The starting design is an 88-residue minibinder directed at a tail fiber assembly protein from the Enterobacter cloacae complex. Every structure here is modelled, and every verdict on binding comes from a computed assessment of the interface, with nothing measured.

The target sequence, which may be one domain of the protein: MKSFLDVKITSEVMITEGPYSGKKVIIFSDRNGNDWYEERKEWEAVVMVDPKTNIICAVERDVELLTIAPGMNLYEIKKASIPDNMVLGNYKFIDGCFTAIT

The starting binder: GKRKVAIRAEDLGEPLTLEVDFDAPKEENLEEMRKFLKEELGLSDEETEEILKEVDRRAEEKAGGGSLLNFALVNQLRKVLKEFYERN

Predicted starting complex, target first:
């Protein structure tokens, strides 16, 4: 199971040339210094988890649609493992498993 | 807490950023999103309200009106924007 733990902003860079000049790029890294935009290229799907509560804050079948937030843990998941009736706040992610909160 | 998030519309080809207070009432974050759509993306008032109405509707559905509503708003903003630019 691939992971991207303790998301941090490592830099904010202003684009200085081309059609996007004046726009900012935020670079996200995990605790090991891996770059999110490189790591996500090989992931099938992703879950974003609050490490303080294990509550799932986002799930994306297309990892490029994830809006990543600092302080979160990201885990690669199989698309088939995503609960059909998922509502944010109703599941925790514990030991690689979706666990419903009753 | 306030967190900076990256919002990237595939049709724009550029990463954009928005600061979201995940503990604030959703109306404060919707107002920040309104400013973002108008000021960073240059959308009209009509386009902006169409997007925000759909973002709000989807976020309420996804979060069930619960404590993760602001996370849902951010995730739905990215998706609604992608669809908007694909349509236009």

The binder sits on the target mainly through two strands and a helix. Along its first strand, R3, V5 and A6 lie against target P70, T67, A69 and F28, while binder K4 forms a salt bridge with target E12. Binder P15, L16 and T17, running into the second strand, cover target K23, V25 and I26, and E40 of the first helix pairs with that same lysine.

On the binder's third helix, F71 nestles among target M48, C57 and M72, and V74 rests on target T67. Further along, binder R78, K79 and K82 gather around target L65.

## Mutant 1: E14->P

E14->P, in the binder loop between the strands, is predicted to be very helpful. The glutamate has no steady partner, whereas proline lies against target I15 and Y20. Elsewhere, binder E10 gains a hydrogen bond to target Y20 and binder F22 reaches target A69, though binder K4 and R78 give up some contact. Proline probably both supplies a nonpolar surface and stiffens the loop in a useful shape. This mutant becomes the running best, and P14 is carried forward.

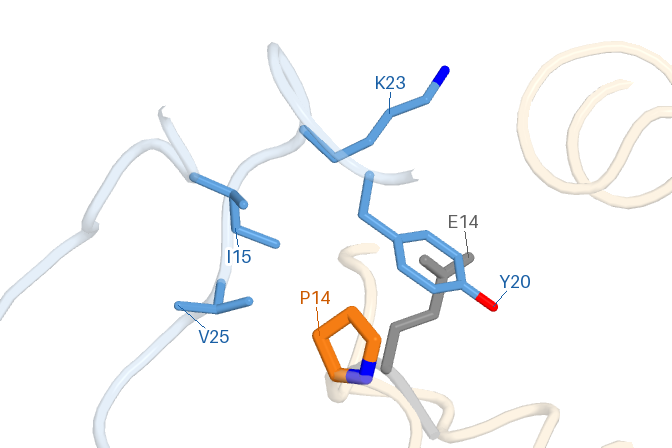
E14->P, with the old side chain in gray, the new one in orange, and target I15, Y20, K23 and V25 in blue. In every panel, a dashed line is a polar contact in that particular model; the discussion ignores those that don't recur across predictions.

## Mutant 2: P14->I

With P14->I, the design is expected to be a weaker binder than the running best. Isoleucine keeps target I15 but trades Y20 for V25. Binder L12 takes up contact with Y20, while binder E10 loses its hydrogen bond there and sits near the like charge of target E64. Nonpolar character alone apparently cannot replace the proline ring.

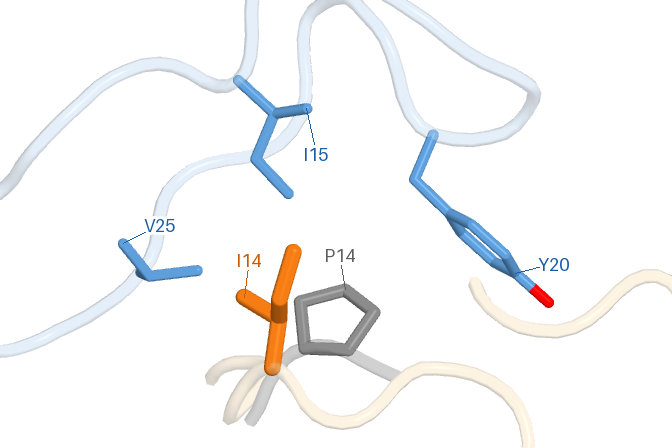
P14->I beside target I15, Y20 and V25.

## Mutant 3: P15->Q

The neighbouring loop mutation, P15->Q, is predicted to be harmful. Proline rests on target V25, but glutamine only grazes that strand. Binder T17 also loses a hydrogen bond to the backbone of target K24. A flexible, polar side chain seems a poor substitute for a compact ring on this largely hydrophobic surface.

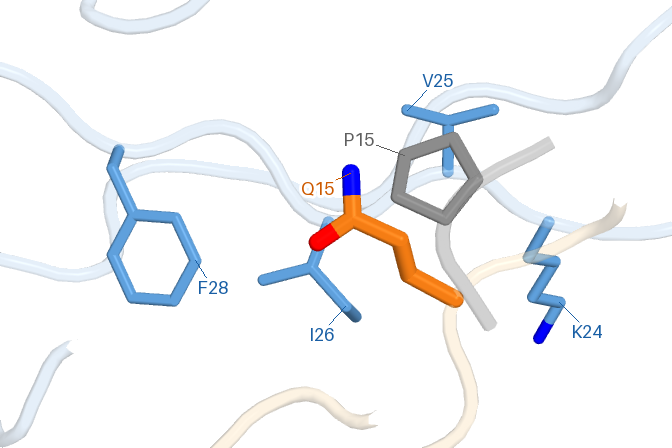
P15->Q with target K24, V25, I26 and F28.

## Mutant 4: F22->I

F22->I, in the loop after the binder's second strand, is expected to give a much weaker binder. Phenylalanine reaches target A69, while isoleucine makes no lasting contact, probably because it is shorter. Hydrogen bonds from binder E10 to target Y20 and from binder N75 to the backbone of target T67 also disappear. A new salt bridge between E10 and target R40 does not make up the difference.

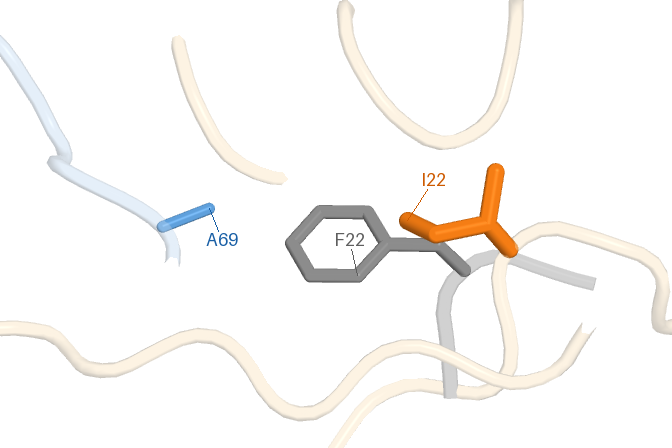
F22->I and target A69.

## Mutant 5: E40->K

Reversing a charge on the binder's first helix with E40->K is predicted to be very harmful. Glutamate lies along target K23 and forms a salt bridge with it; the new lysine hardly meets that residue. The likely cause is that an attraction has been replaced by positive charges that avoid each other.

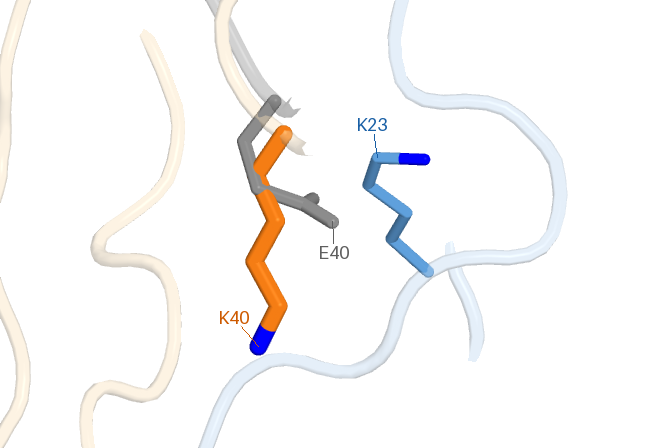
E40->K next to target K23.

## Mutant 6: K4->I

A far weaker binder is expected from K4->I, on the first strand. The salt bridge to target E12 goes, and isoleucine offers only a glancing contact with target P70. Binder T17 and F22 also let go of target K24 and A69. Isoleucine generally suits a strand, so the missing charge pair is the more plausible explanation.

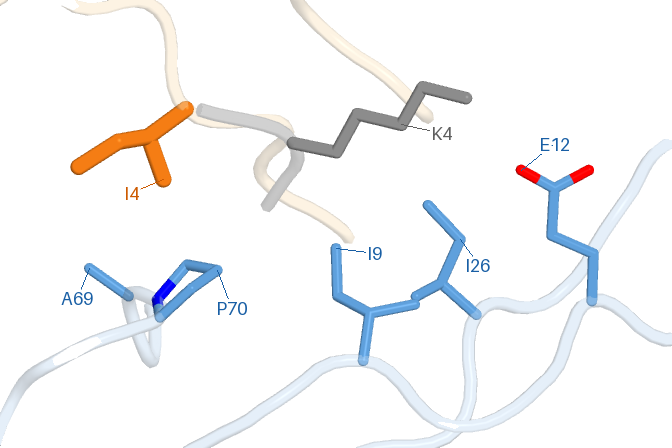
K4->I among target I9, E12, I26, A69 and P70.

## Mutant 7: R8->M

R8->M, just past the binder's first strand, is predicted to be harmful. Arginine sits close to the like charge of target R40, and methionine removes that apparent repulsion while scarcely touching R40 itself. Binder K4 even regains target I9. The contacts do not explain this result.

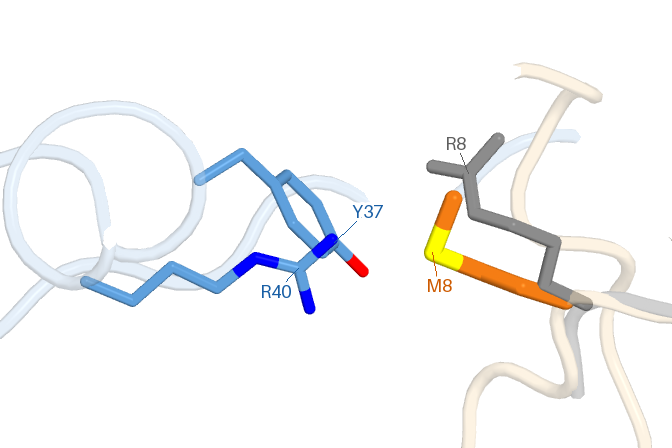
R8->M near target Y37 and R40.

## Mutant 8: V74->L

On the third helix, V74->L is expected to make the binder much weaker. Leucine still lies against target T67, as valine does, but the surroundings change: binder L68 leaves target C57, binder N75 loses its bond to the T67 backbone, and binder K82 leaves target L65. Losses on both sides of the mutation suggest that the larger side chain props the helix away from the target.

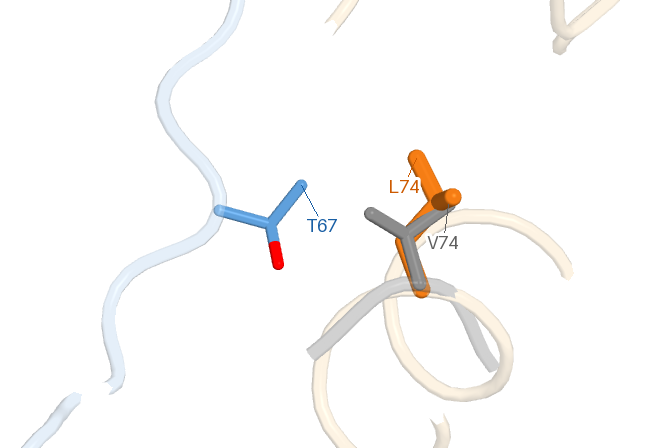
V74->L against target T67.

## Mutant 9: A6->V

The first-strand mutation A6->V is predicted to be strongly harmful. Alanine touches target F28, and valine adds I26. Although a few other contacts appear too, binder E10 and T17 lose their hydrogen bonds to target Y20 and K24, and binder F22 parts from target A69. The extra bulk may gain local contact at the price of shifting the whole strand pair.

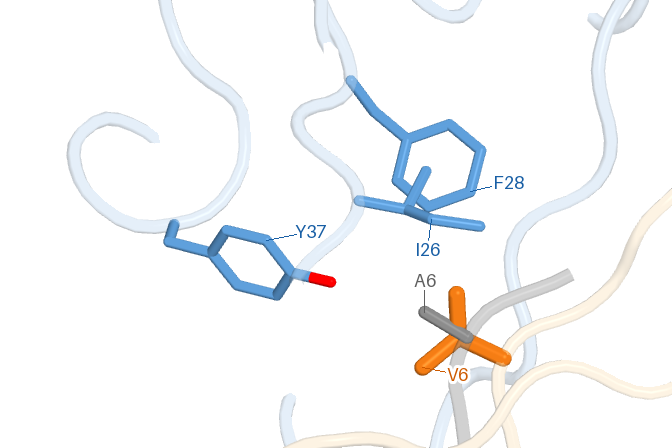
A6->V with target I26, F28 and Y37.

## Mutant 10: N75->R

With N75->R on the third helix, the design is expected to be a far weaker binder. Asparagine forms hydrogen bonds to target E60 and the backbone of target T67. With arginine, the binder cannot be placed reliably, so there are no new contacts to read. Arginine could in principle pair with E60, but it may be too long for this space.

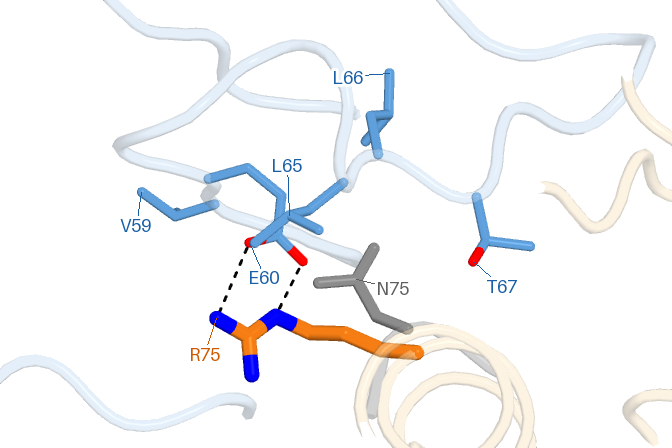
N75->R and target V59, E60, L65, L66 and T67.

## Mutant 11: R78->H

R78->H, a turn further along the binder helix, is predicted to be very harmful. Histidine keeps arginine's contact with target L65 and adds a hydrogen bond to its backbone. The losses lie elsewhere, between binder T17, F22 and E40 and target K24, A69 and K23 respectively. The local contacts do not account for the outcome, although the binder may be settling at a different angle.

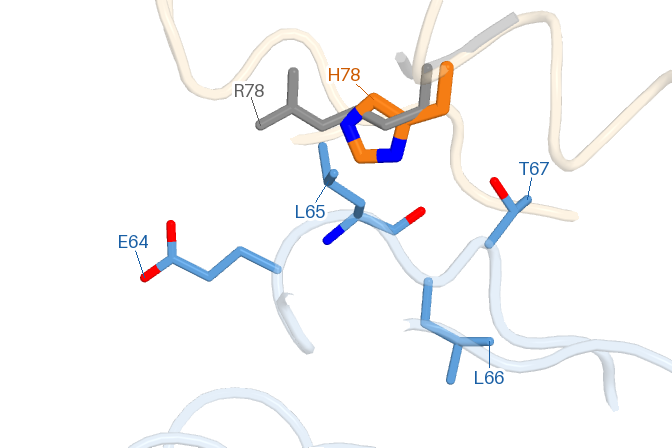
R78->H beside target E64, L65, L66 and T67.

## Mutant 12: K79->L

K79->L, also on the third helix, is expected to yield a much weaker binder. Lysine lays its hydrocarbon stem against target L65 and pairs its charged tip with target E60. The leucine mutant has no trustworthy modelled position. Leucine can imitate the stem but not the tip, which points to the salt bridge as the likely loss.

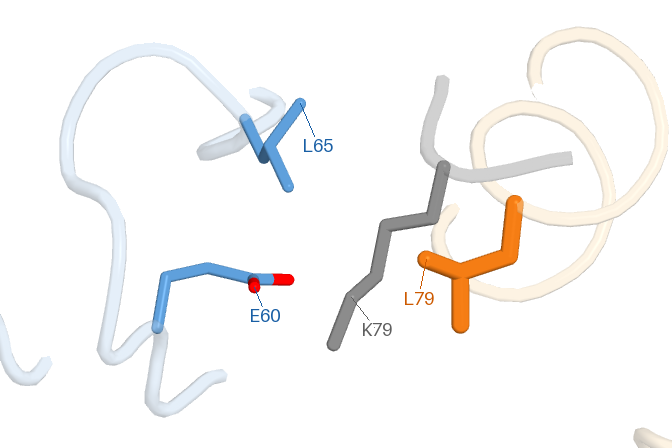
K79->L with target E60 and L65.

## Mutant 13: V74->S

Placing a small polar residue on the third helix with V74->S is predicted to be highly harmful. Valine rests against target T67, and with serine the arrangement of the complex becomes uncertain. Taken with the leucine result, this suggests a closely fitted site that tolerates neither added bulk nor the loss of valine's methyl groups.

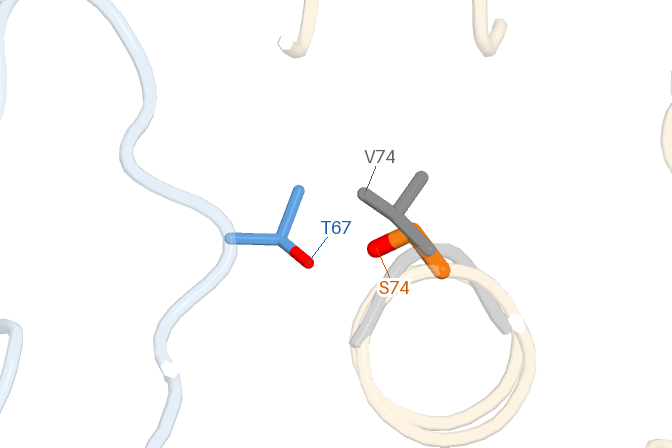
V74->S next to target T67.

## Mutant 14: P14->Y

Back in the loop between the strands, P14->Y is expected to give a weaker binder. Tyrosine meets target V25 in place of I15 and Y20. Binder P15 loses its own contact with V25, and binder E10 its hydrogen bond to Y20. Of the residues tried at position 14, only proline touches Y20 and comes with that bond, which supports a role in shaping the loop.

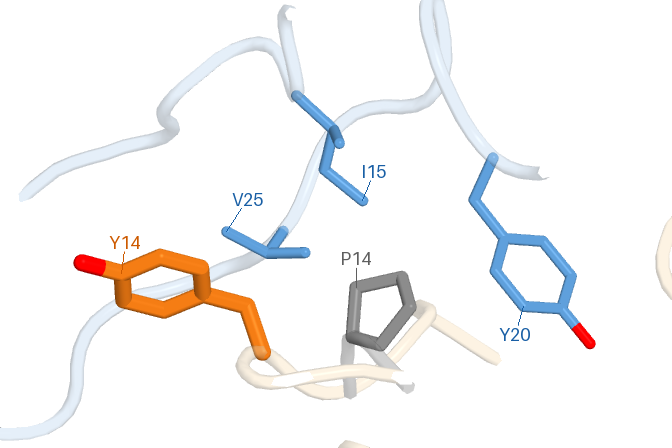
P14->Y among target I15, Y20 and V25.

## Mutant 15: N75->Q

N75->Q, on the binder's third helix, is predicted to be helpful. Glutamine keeps the hydrogen bond to the backbone of target T67, gives up the one to target E60, and now fits against target A58 and T67. Its extra methylene seems to fill available space while preserving a neutral amide, a smaller step than arginine takes. This mutant, carrying P14 and Q75, becomes the running best.

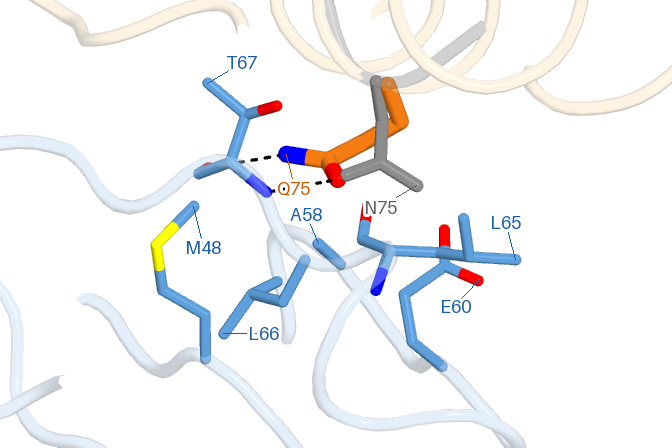
N75->Q with target M48, A58, E60, L65, L66 and T67.

## Mutant 16: F71->L

F71->L, early in the third helix, is expected to make a far weaker binder than the new running best. Phenylalanine sits among target M48, C57 and M72, and with leucine no dependable binding arrangement emerges. Sulfur-containing side chains interact well with aromatic rings, and leucine, though hydrophobic, probably lacks the breadth to span this patch.

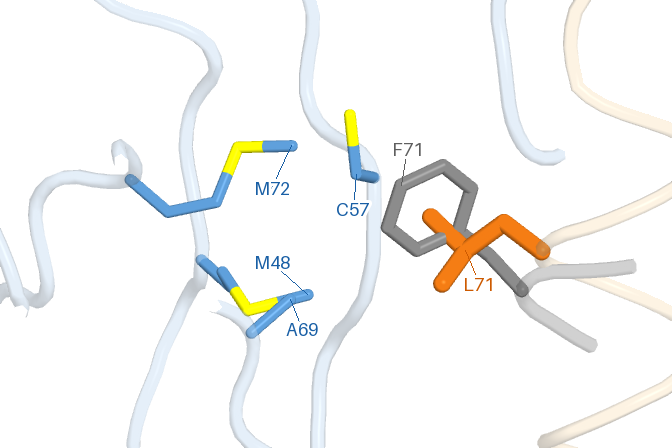
F71->L amid target M48, C57, A69 and M72.

## Mutant 17: V74->T

The third-helix mutation V74->T is predicted to be very harmful. Threonine keeps valine's contact with target T67 and adds a hydrogen bond to it through its own backbone. However, binder R3 and I7 no longer lie against target P70 and T67, and binder E10 loses its bond to target Y20. Since threonine has nearly the shape of valine, the hydroxyl replacing a methyl group is the likely problem.

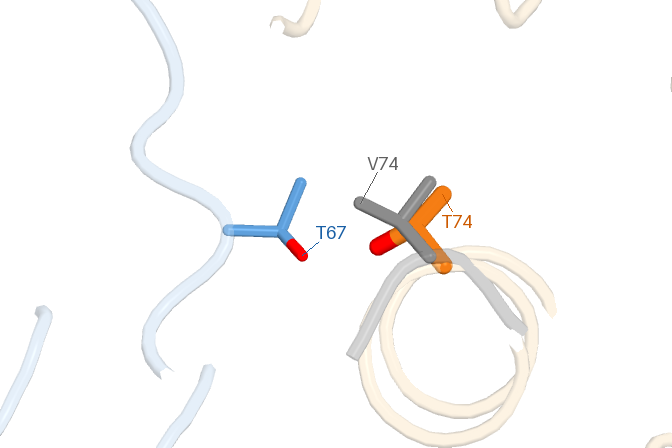
V74->T beside target T67.

## Mutant 18: V74->S with Q75 present

V74->S, now made next to binder Q75, is again expected to give a much weaker binder. This time the contacts can be read: the serine backbone forms a hydrogen bond to target T67, but valine's close fit is gone. Binder R3, I7 and E10 suffer the same losses as with threonine. A polar link appears to be no replacement for nonpolar contact here.

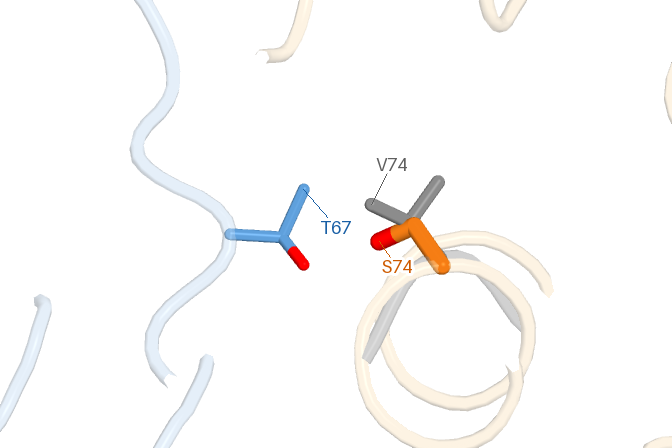
V74->S and target T67.

## Mutant 19: F71->V

F71->V, on the third helix, is predicted to be severely harmful. The ring that meets target M48, C57 and M72 is removed, and the model cannot settle where the binder belongs. Valine is smaller still than leucine, which strengthens the inference that this patch needs a large side chain, perhaps specifically an aromatic one.

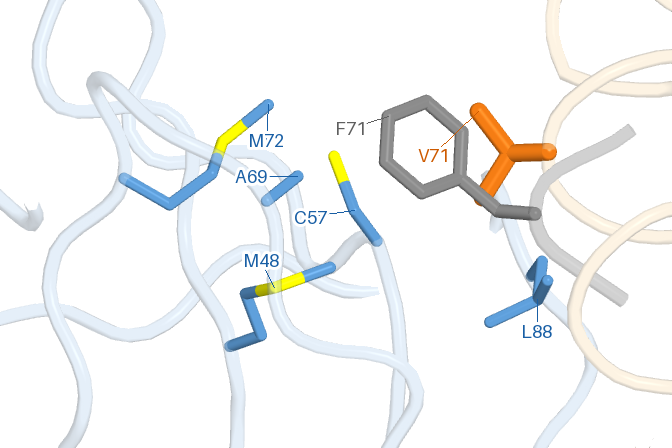
F71->V among target M48, C57, A69, M72 and L88.

## The resulting design

The best design overall carries E14->P and N75->Q. It is expected to be a much stronger binder than the starting design, and its interface is modelled with confidence.

Its sequence: GKRKVAIRAEDLGPPLTLEVDFDAPKEENLEEMRKFLKEELGLSDEETEEILKEVDRRAEEKAGGGSLLNFALVQQLRKVLKEFYERN

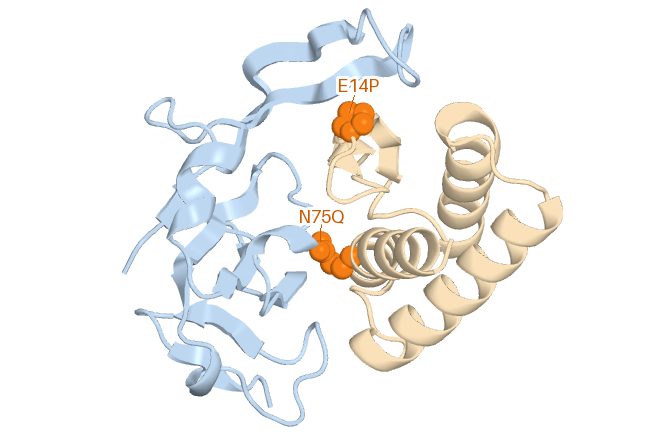
The whole final complex, with the target in pale blue, the binder in pale orange, and the side chains from E14->P and N75->Q as orange spheres.

For this target, the predictions favor a closely fitted third helix. Binder F71 supplies a broad ring for target M48, C57 and M72, and binder V74 a compact, nonpolar side chain for target T67. Glutamine is preferred at position 75, where it bonds to the T67 backbone and touches target A58. Long, positively charged side chains at binder positions 78 and 79 lie along target L65, with K79 also pairing with target E60.

Around the strands, the predictions favor prolines at binder positions 14 and 15 against target I15, Y20 and V25, a small residue at position 6, and the reach of phenylalanine at position 22. They also favor keeping the salt bridges from binder K4 to target E12 and from binder E40 to target K23. Binder R8 is preferred to methionine despite its like-charged neighbour.

The changes to avoid, by the same predictions, are shrinking F71, altering the size or polarity of V74, enlarging A6, placing arginine at position 75 and breaking those salt bridges. Several mutants gain a contact at the mutated position yet lose others far away, so a side chain is best judged by how the whole binder sits around it.